Q: A tryptophan sits on one of the target's strands, with the binder's helices against it. What are the two proteins?

A: The target is a gamma-glutamylcyclotransferase family protein from an unclassified Limnohabitans, possibly just one domain of it, and the binder is a 66-residue minibinder. All the structures are computed, and so is every verdict on whether a mutation strengthens, weakens or preserves binding; nothing is measured.

Q: Here are the starting sequences.

Target: MSKIVSVFFYGSFMRPEVLAKSAVHPAKFEVAKLNGYDIALDPHANIFPHPMTCVYGILIRASHAELDRLYGVKGVGVFLPEAVLVTVNDTHWVPALCFIPPSRNLQGPDTAYLERLIEAAHLRGLPQDYIARLERFRANKKSPPVRRAQSPRKT

Binder, the current lead at the outset: SQVDEAVKDFEEQDFGSEELSSAALILIAKAGKPSGDLDGLKRQYEKQSDEYPEFAKAARELMAQN

Modelled complex:
Amino acid sequence: MSKIVSVFFYGSFMRPEVLAKSAVHPAKFEVAKLNGYDIALDPHANIFPHPMTCVYGILIRASHAELDRLYGVKGVGVFLPEAVLVTVNDTHWVPALCFIPPSRNLQGPDTAYLERLIEAAHLRGLPQDYIARLERFRANKKSPPVRRAQSPRKT
Amino acid sequence: SQVDEAVKDFEEQDFGSEELSSAALILIAKAGKPSGDLDGLKRQYEKQSDEYPEFAKAARELMAQN
């Protein structure tokens, strides 16, 4: 039998249709808060330690086979598992896995991704103040790709 | 308590590695330590160490950090 772990999703895996593409159908989810982290869109959701703020997302129970399917999809990118402690209803602590990209990028938000993230946040019932934080990324234009009009060739 | 509830939730899960399990227990211990109740958490881990070797490893690592 597959063994189960709680996983905290803060990005595209909050979207039910994305989970369903990998045959992941959670029986339930909970809205959860990860204290001491902040979120960036560079160009997709990435979280990092930052005192005095938090990240909201959802908590589901999943098998390691389900997680392997989700993070093994071509194009998802590299994510590394970390243990986190999230809160449910501000009173209940739940230890969970959280998958975080190993590095930050210098790009601004991907606009289409951001709108899907905001839509998922509404669907999942994340707090309105947090959704407003996500909406503020709309003012951050996607940075042009780092390109050199005169890219030097090196050997 | 929130510590006891979190440990119960931890015991129901498989984090997939000793490193991740140990990290989860350390996070619970740190969260429960606002009053410095590390001694209470140590006693709880010691009571359980014979039945749960990964729990004993996490308790030793927590104590080594303090």

The first round mutates the binder's phenylalanine 15 to histidine. What happens?

A: Phe15, in the loop between the first two helices, nestles among the target's Val5, Pro95, Ala96 and Leu97. Predicted binding is greatly reduced, and the variant cannot be placed reliably on the target. Histidine's smaller, polar ring probably suits this hydrophobic patch poorly.

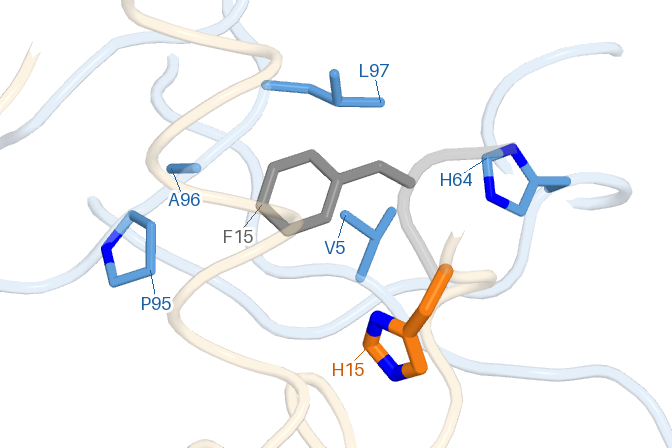
Phenylalanine 15 to histidine near the target's Val5, Pro95, Ala96 and Leu97, with the old side chain gray, the new one orange and target residues blue. Here and below, any dashes link polar atoms that lie close in one sampled model; the description keeps to bonds found in a majority of the models.

Q: What about glutamate 12 to arginine, with leucine 20 to methionine?

A: Glu12, in the first helix, forms a salt bridge with the target's Arg61, while Leu20, in the second, rests against its Pro81, Glu82 and Leu97. The pair sharply reduces predicted binding, leaving no dependable arrangement of the complex. An arginine facing Arg61 could turn attraction into repulsion, though the methionine may also contribute.

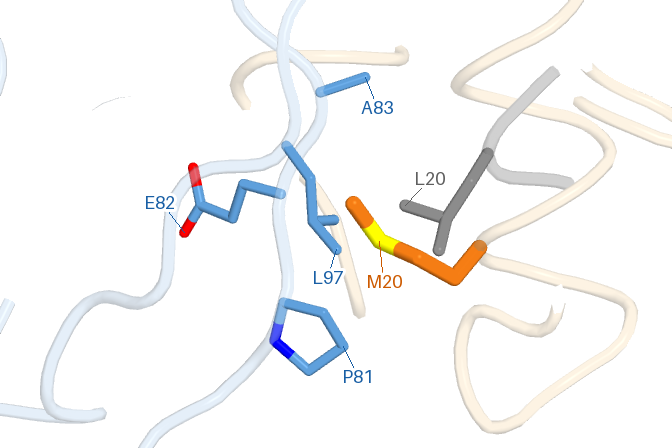
Leucine 20 to methionine, beside the target's Pro81, Glu82, Ala83 and Leu97.

Q: And alanine 6 to isoleucine, with glutamine 13 to tryptophan?

A: Ala6, in the first helix, lies against the target's tryptophan, Trp93. Gln13, in the loop, touches the target's Val5 and Ser6 and hydrogen-bonds to the backbone of Ser6 and Pro95. Predicted binding is much reduced, and the binder's position becomes uncertain. Tryptophan probably cannot reproduce glutamine's hydrogen bonds, and isoleucine may crowd Trp93; either could be responsible.

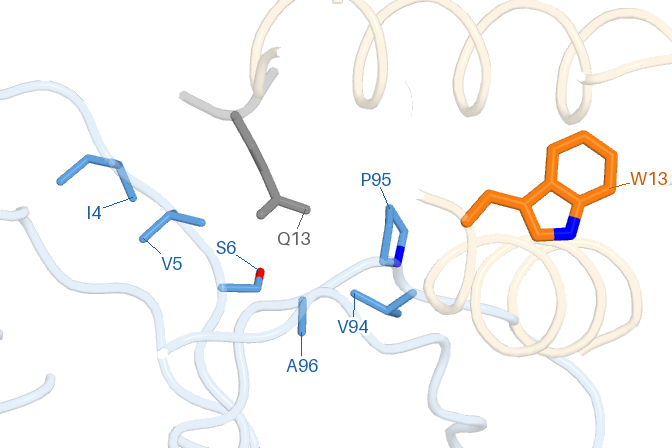
Glutamine 13 to tryptophan, with the target's Val5, Ser6 and Pro95.

Q: How does leucine 27 to methionine fare?

A: Leu27, in the second helix, covers the target's Ala83 and Val84. Predicted binding is essentially unchanged. Methionine reaches the same residues, so a flexible hydrophobic chain of similar size seems to serve equally well. The current lead keeps its leucine.

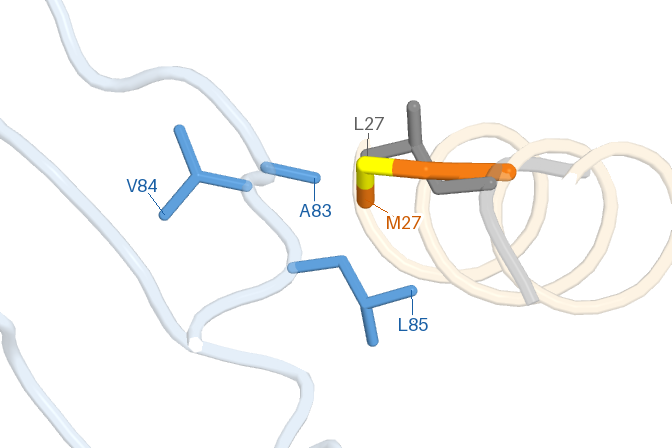
Leucine 27 to methionine, near the target's Ala83, Val84 and Leu85.

Q: Next comes glutamate 12 to alanine, with phenylalanine 15 to leucine.

A: The glutamate pairs with the target's Arg61, and the phenylalanine occupies the patch around its Val5 and Leu97. Here predicted binding is heavily reduced, with no trustworthy placement. Alanine cannot make a salt bridge, and leucine may fill the patch less fully than a ring, but their effects cannot be separated.

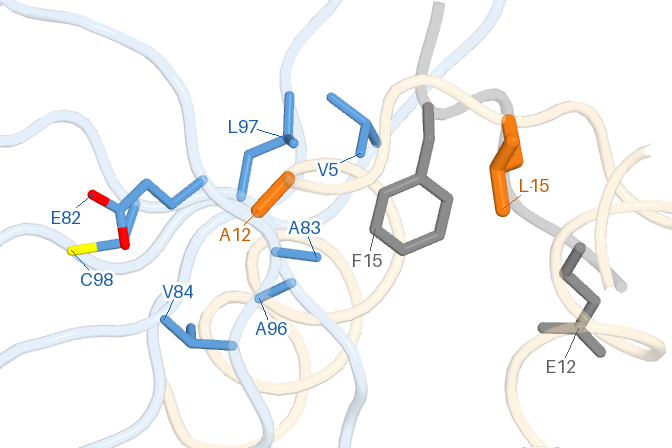
Phenylalanine 15 to leucine and glutamate 12 to alanine, shown with target residues including Val5, Ala96 and Leu97.

Q: What follows from aspartate 9 to glutamine, with phenylalanine 15 to aspartate?

A: Asp9, in the first helix, hydrogen-bonds to the target's His92 and touches its Pro95, which Phe15 also contacts. The result is a large reduction in predicted binding, and the complex is poorly defined. Burying a charge in the hydrophobic patch is the likelier cause, although the glutamine is not tested alone.

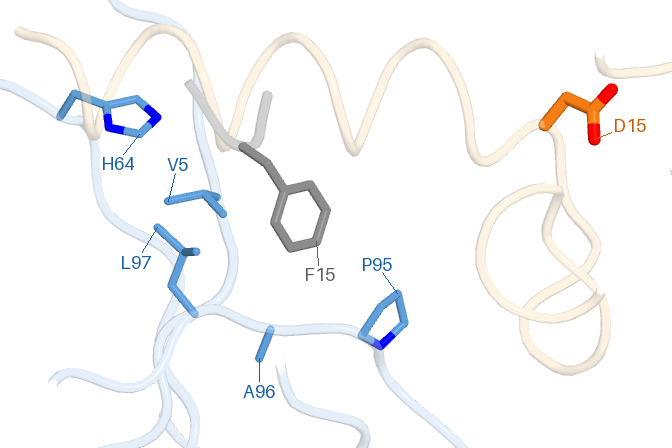
Phenylalanine 15 to aspartate, among the target's Val5, Pro95, Ala96 and Leu97.

Q: What does isoleucine 28 to phenylalanine do?

A: Ile28, in the second helix, presses against the target's Pro95. This mutation alone greatly reduces predicted binding, and no convincing docked structure emerges. Both side chains are hydrophobic, so shape is the probable issue: the longer, rigid ring may not fit where isoleucine does.

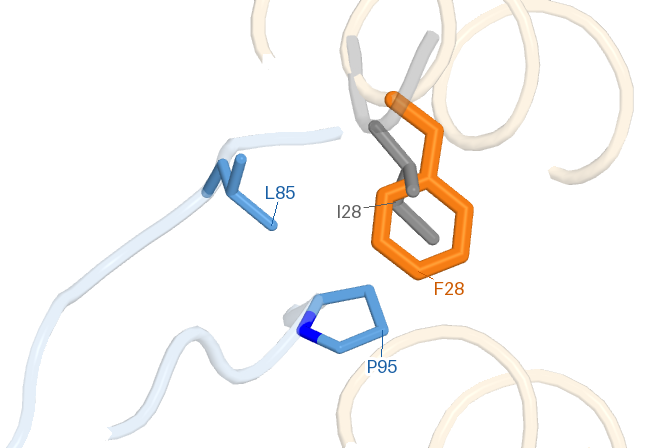
Isoleucine 28 to phenylalanine, next to the target's Leu85 and Pro95.

Q: And alanine 23 to aspartate?

A: Ala23, also in the second helix, only grazes the target's Ala83. Predicted binding is nonetheless steeply reduced, and the binder finds no reliable position. Aspartate probably brings a charge too close to a nonpolar surface, where it would lose water without gaining a partner.

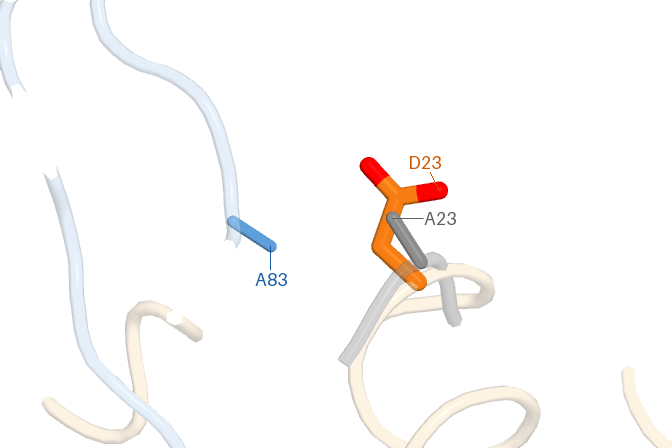
Alanine 23 to aspartate, facing the target's Ala83.

Q: This round combines glutamate 5 to glutamine, alanine 6 to glutamate, aspartate 9 to threonine and alanine 24 to isoleucine. What is the result?

A: In the first helix, Glu5 and Asp9 hydrogen-bond to the target's His92, Asp9 also meets its Pro95, and Ala6 adjoins its Trp93. Ala24, in the second, brushes the target's Ala83 and Pro95. Together the mutations leave predicted binding far reduced and the docking unresolved. Enlarging either alanine could hold the helices off the target, but no single cause can be identified.

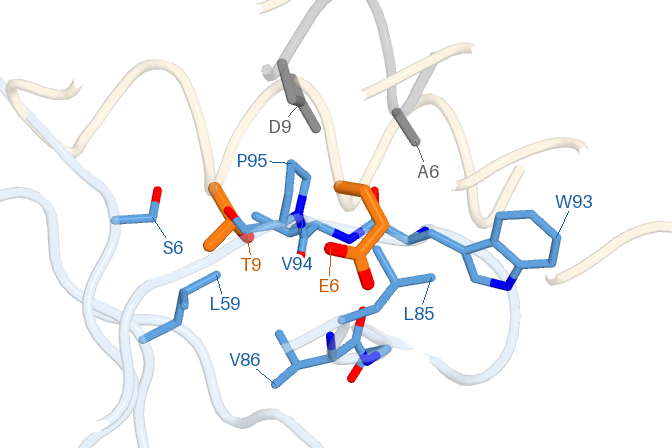
Aspartate 9 to threonine and alanine 6 to glutamate, with target residues including Trp93, Val94 and Pro95.

Q: What about glutamate 5 to aspartate, alanine 6 to threonine, glutamate 12 to aspartate and leucine 27 to phenylalanine?

A: On the target, Glu5 engages His92, Ala6 meets Trp93, Glu12 pairs with Arg61, and Leu27 spans Ala83 and Val84. Predicted binding is strongly reduced. Thr6 keeps the Trp93 contact and adds a hydrogen bond to its backbone, but Asp5 scarcely reaches His92, Asp12 just skims Ile4 and Arg61, and Phe27 retains only Ala83. The aspartates seem too short for the glutamates' interactions, and the combined losses may outweigh the new bond.

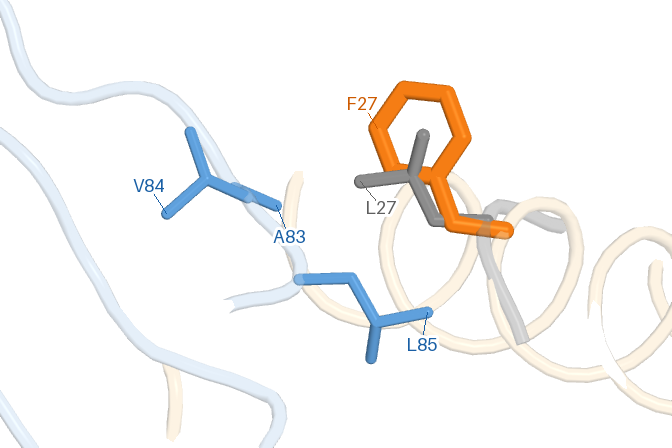
Leucine 27 to phenylalanine, beside the target's Ala83, Val84 and Leu85.

Q: Then alanine 24 to tryptophan, with isoleucine 28 to serine?

A: Ala24 lightly touches the target's Ala83 and Pro95, and Ile28 sits against that same proline. The combination reduces predicted binding severely, without a credible placement. Tryptophan may be too bulky, while serine would give up hydrophobic contact, and one probably cannot make up for the other.

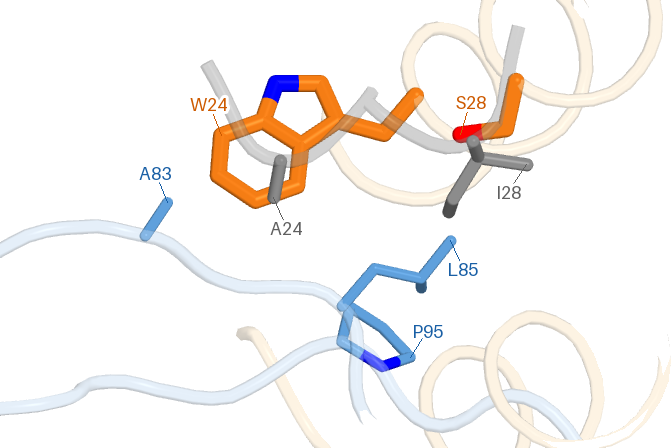
Alanine 24 to tryptophan and isoleucine 28 to serine, near the target's Ala83, Leu85 and Pro95.

Q: How about glutamine 2 to asparagine, aspartate 9 to serine, serine 22 to threonine and isoleucine 26 to valine?

A: Gln2, in the first helix, hydrogen-bonds to the backbone of the target's Thr91 and leans on its Trp93. Asp9 contacts the target's His92 and Pro95, while Ser22 and Ile26, in the second helix, have no lasting contact with it. Predicted binding is improved, and this variant becomes the current lead, with all four mutations carried forward.

Asn2 preserves glutamine's interactions, Ser9 keeps Pro95 but loses the His92 hydrogen bond, and Thr22 and Val26 stay clear of the target. A small, uncharged residue may sit more easily beside the proline, but the contacts do not establish which mutation helps.

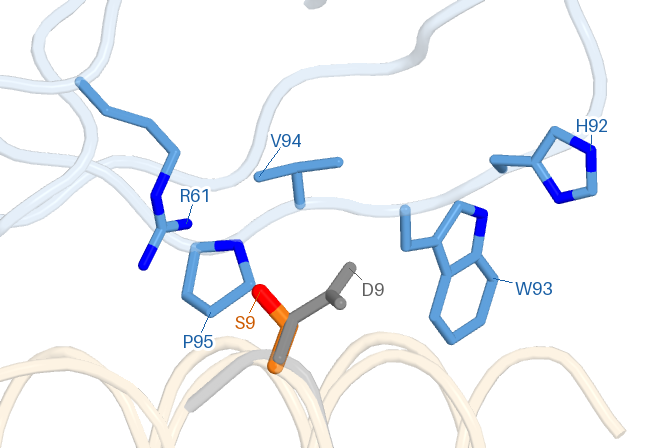
Aspartate 9 to serine, with the target's His92, Trp93 and Pro95.

Q: On that current lead, what does alanine 24 to tyrosine do?

A: Ala24 still makes only glancing contact with the target's Ala83 and Pro95. With tyrosine, predicted binding is greatly reduced and the binder's location is unclear. This isolated mutation suggests there is little room here, which also fits the rounds containing isoleucine or tryptophan at this position.

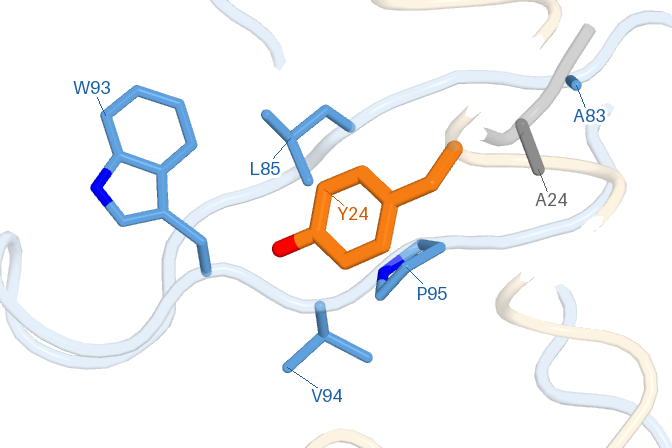
Alanine 24 to tyrosine, near the target's Ala83, Leu85 and Pro95.

Q: And serine 35 to alanine, with glutamate 51 to lysine?

A: Neither Ser35, in the second helix, nor Glu51, in the third, consistently touches the target. The pair improves predicted binding, and both mutations join the current lead. Ala35 now meets the target's Trp93, while Lys51 remains out of contact. A helix-favoring methyl group against the ring is a plausible reason, though the charge reversal could also matter.

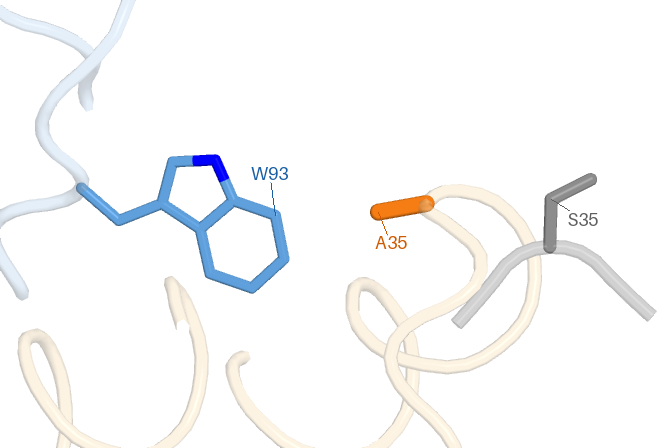
Serine 35 to alanine, beside the target's Trp93.

Q: What comes of proline 34 to glutamine?

A: Pro34 lies in the second helix, without persistent target contact. Predicted binding is improved, and the current lead takes on the glutamine. Gln34 makes no regular contact either, so the interface does not explain the gain. Replacing proline restores a backbone hydrogen-bond donor and may steady the helix carrying Ala31 and Ala35 against the target's Trp93.

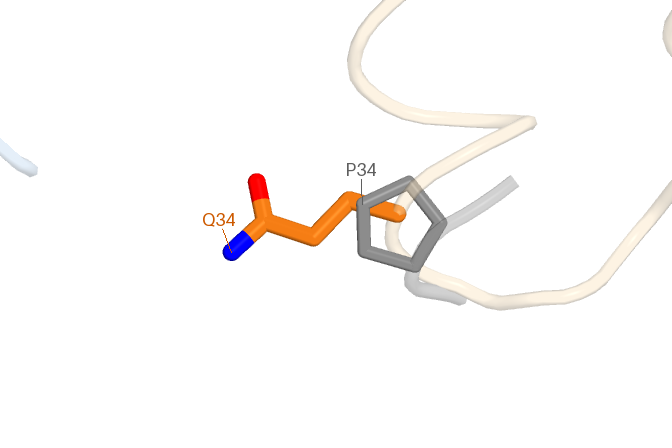
Proline 34 to glutamine, with no target residue near enough to be drawn.

Q: What about asparagine 2 to glutamine, with leucine 20 to isoleucine?

A: Asn2 engages the target's Thr91 backbone and Trp93, and Leu20 contacts its Pro81, Glu82 and Leu97. This leaves predicted binding about unchanged, so the current lead stands. Gln2 makes the same contacts, Ile20 trades Glu82 for Ala83, and the binder's Val3 loses touch with Trp93. Both positions appear to tolerate a close chemical relative, at least together.

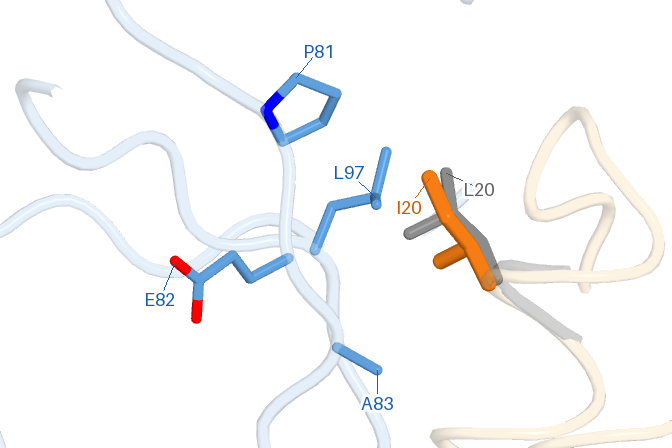
Leucine 20 to isoleucine, with the target's Pro81, Glu82, Ala83 and Leu97.

Q: Which design is best overall?

A: The one that gains Gln34, on top of Asn2, Ser9, Thr22, Val26, Ala35 and Lys51. Its predicted binding is greatly improved over the start, and its interface is modelled with confidence.

Final binder: SNVDEAVKSFEEQDFGSEELSTAALVLIAKAGKQAGDLDGLKRQYEKQSDKYPEFAKAARELMAQN

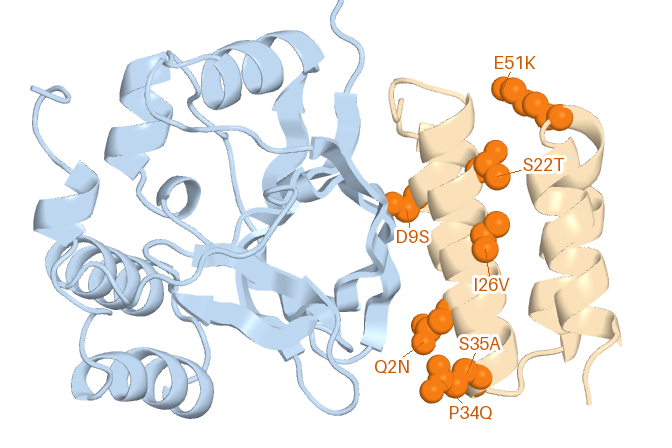
The whole final complex, with the target pale blue, the binder pale orange and side chains that differ from the start as orange spheres.

Q: So what does this target want from a binder?

A: The predictions favor close, largely hydrophobic contact along its strands. The target's Trp93 is surrounded by the binder's Asn2, Val3 and small alanines at 6, 31 and 35, while its Pro95 takes a small Ser9 and a branched Ile28. Position 15 favors phenylalanine, and positions 20 and 27 suit medium-sized hydrophobic chains.

Polar groups supply the anchors: an amide at 2 for the target's Thr91 backbone, Glu5 for its His92, and Gln13 for the backbone of its Ser6 and Pro95. The binder's Asp14 touches the target's Lys3 and makes backbone hydrogen bonds with its Ile4 and His64. Glu12 is less certain, since it is only replaced alongside other mutations and its salt bridge is not among the final contacts.

The predictions disfavor histidine at 15, aspartate at 23, bulky rings at 24 or 28, and proline at 34. Even an alanine that hardly touches the target may need to stay small and nonpolar.